# Mutating a nanobody against a bacterial carrier domain-containing protein

The target is a bacterial carrier domain-containing protein.

Target sequence: MINAEKIIEIISSTGVVKDMSKFDPKKSFSDNGIDSLDSFTVFLAVEEQLGVKFSDEESVKIKSAAEMVDLLNSR

Starting nanobody, numbered sequentially along the chain: QVQLQESGGGLVQAGGSLRLSCAASGSLFSDDIAGWYRQAPGKQRELVAAIRSAAFLGYANSVKGRFTISRDNAANTVYLQMNSLKPEDTAVYYCNVIRPLRPGVDDSYWGQGTQVTVSS

In silico complex, binder last:
């Protein structure tokens, strides 16, 4: 079971979000100011640190940290 | 061991286009992560685009909508199509491939770079 705090911790570790106090995991990556390269970086960091792999289909569907948590927990 | 060779750079006027190629000296694996970095004089090297598959790729905001990264695994080649070029795109462009071997262990390969110069 993956909790949201672990995903938020991984996102923080990437440095793509400069002020984590303003980060809203329910908002889309783009609404949090995370461009497509930064979101690419987040997905890779999650794969590396959790030992998981996102399919192409999953990568297109996941738009937020909350959706990522929900998808990982539905497996 | 993978060797990477960039080509396609040159001098172009603002608004023009260039297509960069990065030829690999061996097979590109489906899990390899290819990227294009650039470095302008006096600046740090920056990642501008990265790709694992046609559905898993990303662009820096400064190039989004103008640059397209792609890969052709049959040709073992990575491309960067650069449209609507601006003088600020002037840099040496480097191809990079990261090959995951196991969790926490990657091989990383770099090309020698190709100069792109955009005149106003």

All structures here, and all calls on whether a mutation changes binding, are computed rather than measured.

## Design 1: A55L

Binder A55, in CDR2, rests against target D56. In our computational screen, A55L is predicted to strengthen binding, and it becomes the working design. Leucine touches the same residue, probably burying more surface than alanine's methyl group can.

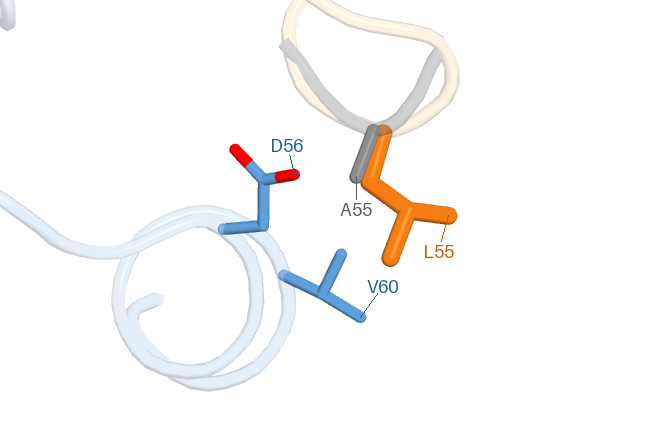
A55L beside target D56 and V60, with the old side chain gray, the new one orange and target residues blue. Each close-up shows one of several predicted models, with close polar atoms joined by dashes; the text goes by what most predictions agree on, which may be fewer bonds.

## Design 2: S53N

Binder S53, also in CDR2, hydrogen-bonds to target D56. If I had to sum up the prediction for S53N, it'd be much worse. The model cannot place this variant reliably, so there are no new contacts to read. Asparagine may be too long to reproduce serine's bond.

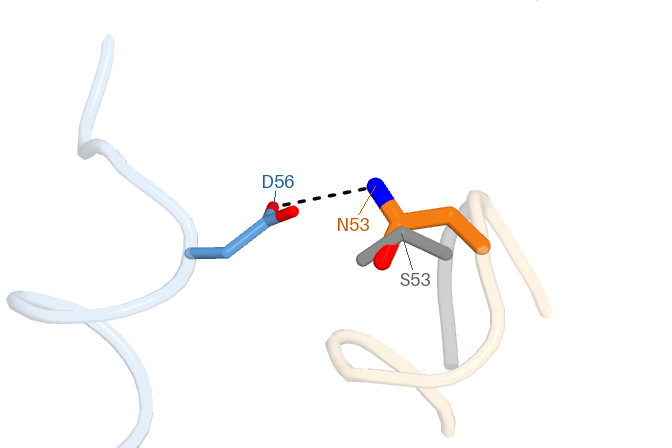
S53N beside target D56.

## Design 3: A50V

Binder A50, at the start of CDR2, lies against target F40. Our model suggests that A50V enhances recognition of the target, so it is kept. Valine touches both L37 and F40, likely filling that hydrophobic patch better. Binder R52 also gains contact with F40, and L55 a backbone hydrogen bond to target D56, while binder Y59 loses its backbone bond with target L37.

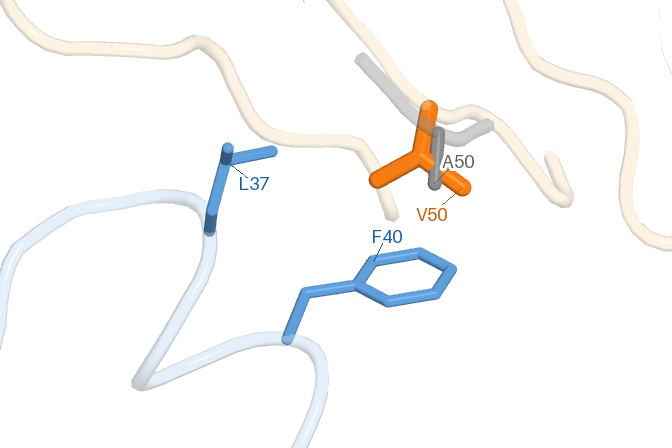
A50V beside target L37 and F40.

## Design 4: A54R

Binder A54 only grazes target D56. As a variant of the working design, A54R is predicted to be a far stronger binder, and it carries forward. Arginine still hardly touches D56, but binder F56 gains a backbone hydrogen bond to it, and V50 loses target L37. A positive charge near the aspartate may help, though the direct contacts don't explain so large a gain.

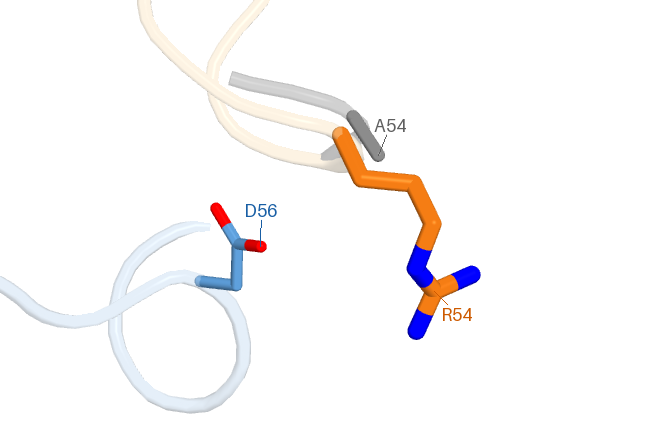
A54R beside target D56.

## Design 5: L55E

Binder L55 now lies against target D56 and V60, with a backbone hydrogen bond to D56. The prediction for L55E places it below the working design, so leucine stays. Glutamate keeps all those contacts, which suggests the trouble is a negative charge between an aspartate and a nonpolar valine.

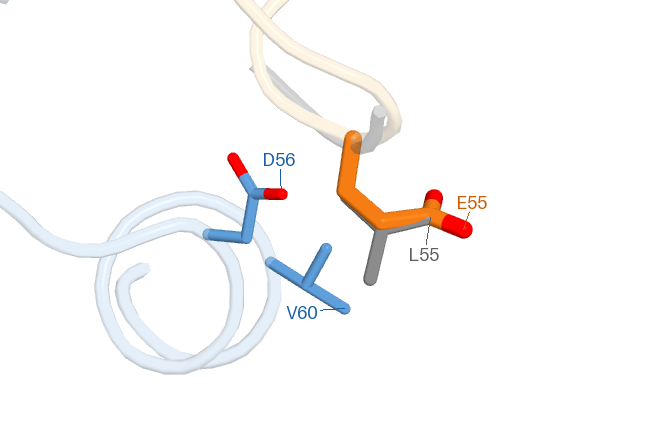
L55E beside target D56 and V60.

## Design 6: F56H

Binder F56 nestles among target F40, F43, L44 and S59, and its backbone bonds to target D56. As far as predicted binding goes, F56H is highly detrimental. No dependable complex emerges. Histidine is smaller and more polar, probably a poor match for this largely hydrophobic patch.

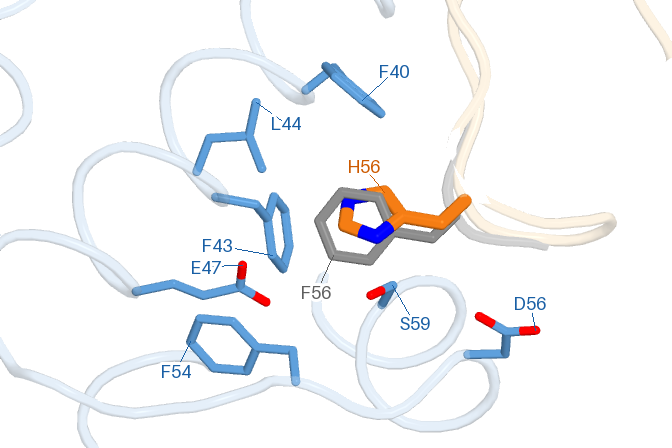
F56H with target residues including F40, F43, L44 and S59.

## Design 7: L57F

Binder L57, in CDR2, makes only glancing contact with target S36 and F40. Our screen predicts that L57F weakens binding sharply. Phenylalanine stays just as peripheral. Binder V50 regains target L37, but L55 and F56 both lose their backbone bonds to target D56, so I suspect the ring shifts the loop.

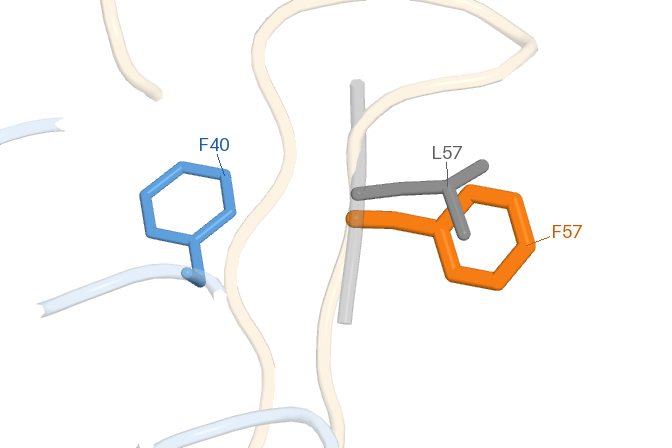
L57F beside target F40.

## Design 8: F56P

This mutation replaces the binder ring that meets target F40, F43, L44 and S59 with proline. In short, the prediction for F56P is far worse. The model finds no convincing bound arrangement. Proline lacks both the aromatic ring and a backbone NH, so it probably sacrifices the packing and the bond to target D56.

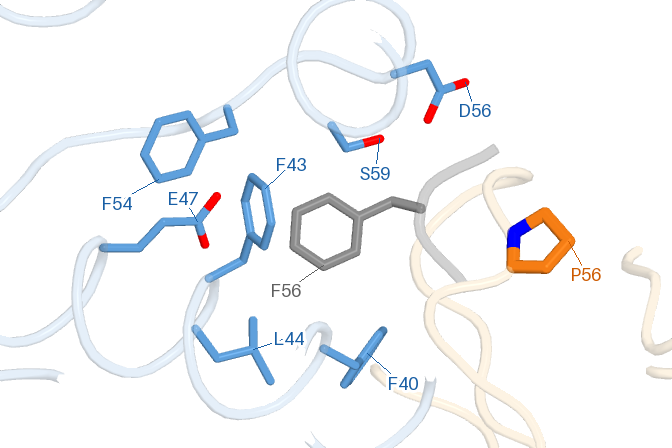
F56P laid onto the earlier design's pose, with target residues including F40, F43, L44 and D56.

## Design 9: R52Y

Binder R52, in CDR2, forms a salt bridge with target E47, leans on F40 and hydrogen-bonds to the backbone of F54, close to the target's positive K53. Our model suggests that R52Y hinders recognition. Tyrosine keeps F40 and hydrogen-bonds to E47 and K53, but these neutral bonds apparently don't repay the lost salt bridge and backbone contact.

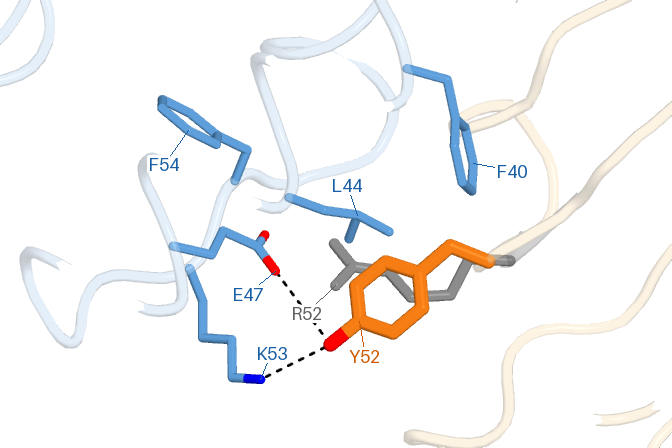
R52Y among target F40, L44, E47, K53 and F54.

## Design 10: L55V+G58N

Binder L55 contacts target D56 and V60, while G58 skims target S36, L37 and F40. L55V+G58N is expected to bind far more weakly than the working design. Its placement is too uncertain to give contacts. Valine may lack reach, or asparagine may crowd a spot suited to glycine, but the pair doesn't separate these effects.

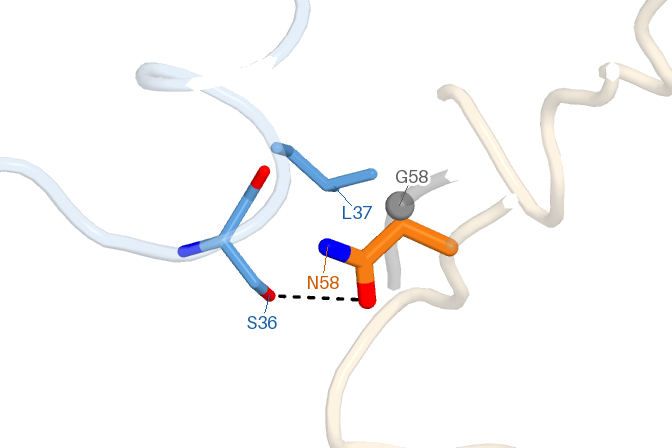
G58N beside target S36 and L37.

## Design 11: Y59H

Binder Y59 hydrogen-bonds through its backbone to target S36. The calculation places Y59H about level with the working design, which keeps tyrosine. Histidine preserves the bond, and binder V50 regains target L37. A contact made by the backbone plausibly explains why this side-chain swap is tolerated.

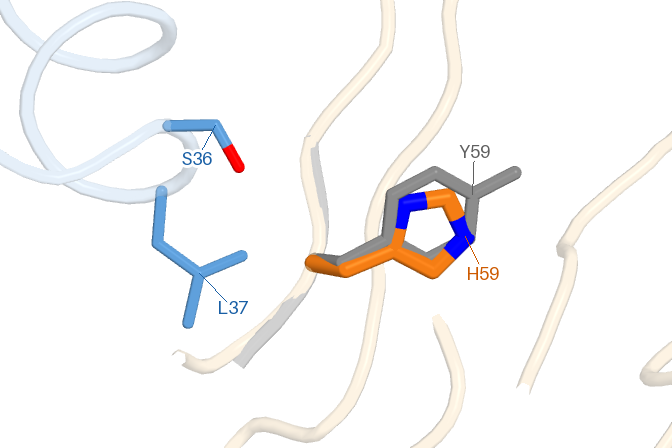
Y59H beside target S36 and L37.

## Design 12: S53Y

Here tyrosine replaces the binder serine that hydrogen-bonds to target D56. For modelled binding, S53Y is very harmful. Tyrosine rests against D56 without that bond. Binder R54 gains a backbone bond to D56 and N61 a hydrogen bond to target D35, while R52 loses target F40. Together with S53N, this suggests the position needs a compact hydrogen-bond donor.

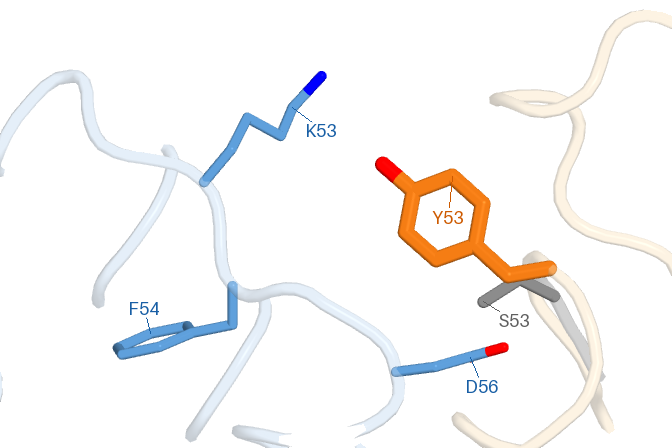
S53Y beside target K53, F54 and D56.

## Design 13: L55M+L57S

Binder L55 covers target D56 and V60, while L57 sits at the fringe of target S36 and F40. In our screen, L55M+L57S is predicted to weaken binding greatly. Methionine keeps the packing and serine remains marginal, but binder positions 55 and 56 lose their backbone bonds to target D56. The resemblance to L57F hints that L57 supports the loop, though either mutation could be responsible.

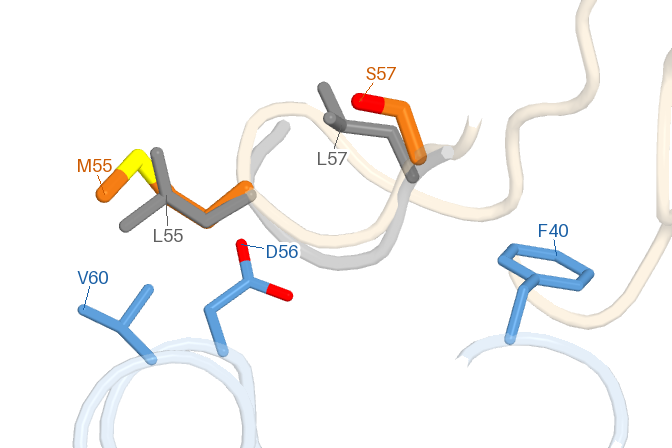
L55M+L57S with target F40, D56 and V60.

## Design 14: I51Y+Y59Q

In CDR2, binder I51 scarcely reaches target F40, and the Y59 backbone bonds to target S36. My summary of the prediction for I51Y+Y59Q is much worse. Both contacts persist and binder V50 regains target L37, but F56 loses its backbone bond to target D56. Since position 59 tolerates histidine, I suspect the bulky tyrosine at 51, but neither mutation is tested alone.

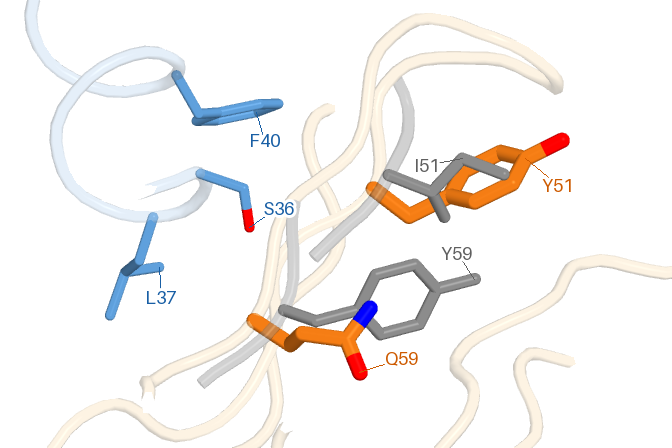
I51Y+Y59Q with target S36, L37 and F40.

## Design 15: R52K+D106K

Binder R52 engages target E47, F40 and the F54 backbone, while D106, in CDR3, has no consistent target contact. Our model suggests that R52K+D106K enhances recognition, and both mutations join the working design.

K52 keeps the E47 salt bridge and F40 contact, still near target K53, but loses the F54 bond. K106 forms a salt bridge with target E48. Binder R54 and L55 gain backbone bonds to target D56 and S59, respectively. The new charge pair is a plausible contributor, but neither mutation can take the credit alone.

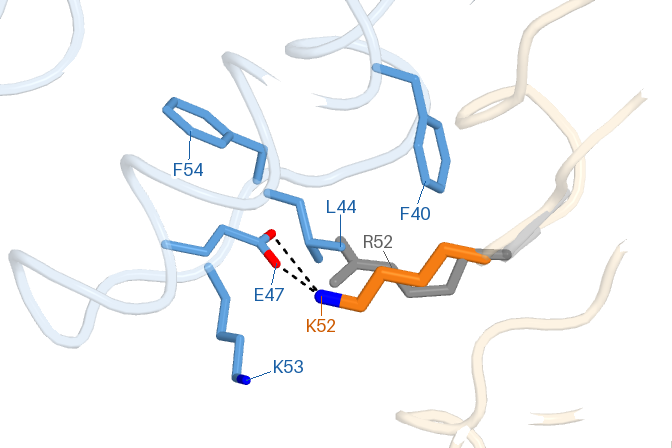
R52K among target F40, L44, E47, K53 and F54.

## Design 16: L57F

In the updated working design, binder L57 still just brushes target S36 and F40. On this background, L57F is predicted to be a far weaker binder, so leucine stays. The ring only grazes F40, and binder V50 regains target L37. Binder R54 loses its backbone bond to target D56, and L55 loses those to D56 and S59, again suggesting a displaced loop.

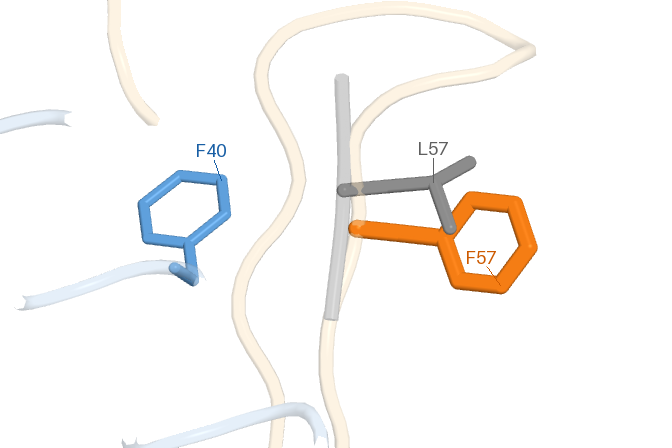
L57F beside target F40.

## What this target wants from a binder

The best design is A50V+R52K+A54R+A55L+D106K. It is predicted to bind far better than the starting nanobody, with a confidently modelled interface.

Final sequence: QVQLQESGGGLVQAGGSLRLSCAASGSLFSDDIAGWYRQAPGKQRELVAVIKSRLFLGYANSVKGRFTISRDNAANTVYLQMNSLKPEDTAVYYCNVIRPLRPGVKDSYWGQGTQVTVSS

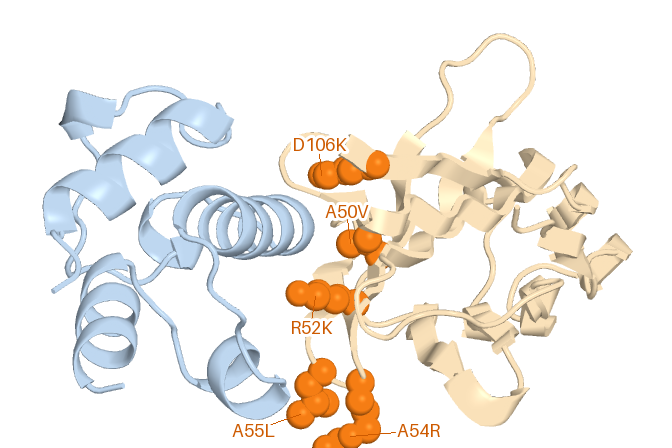
The final complex, with the target pale blue, the binder pale orange and side chains that differ from the start as orange spheres.

The predictions favor hydrophobic cover for target L37, F40, F43 and L44. Binder F56 supplies an aromatic ring, supported by I33, L47 and V50. Leucine suits binder position 55, beside target D56 and V60.

They also favor complementary charges: binder K52 with target E47, K106 with target E48, D31 with target K53, and arginine at binder position 54 near target D56. That aspartate is the main hydrogen-bonding partner of CDR2, taking bonds from the small S53 side chain and the backbone of residues 54 to 56. Binder position 59 holds target S36 through its backbone and accepts tyrosine or histidine.

On the binder, the predictions argue against larger residues at 53, an acid at 55, histidine or proline at 56, and trading the positive charge at 52 for tyrosine. They favor keeping L57 and, less certainly because they change only in paired mutations, I51 and G58. These residues hardly touch the target, but they may hold CDR2 in the shape its hydrogen bonds need.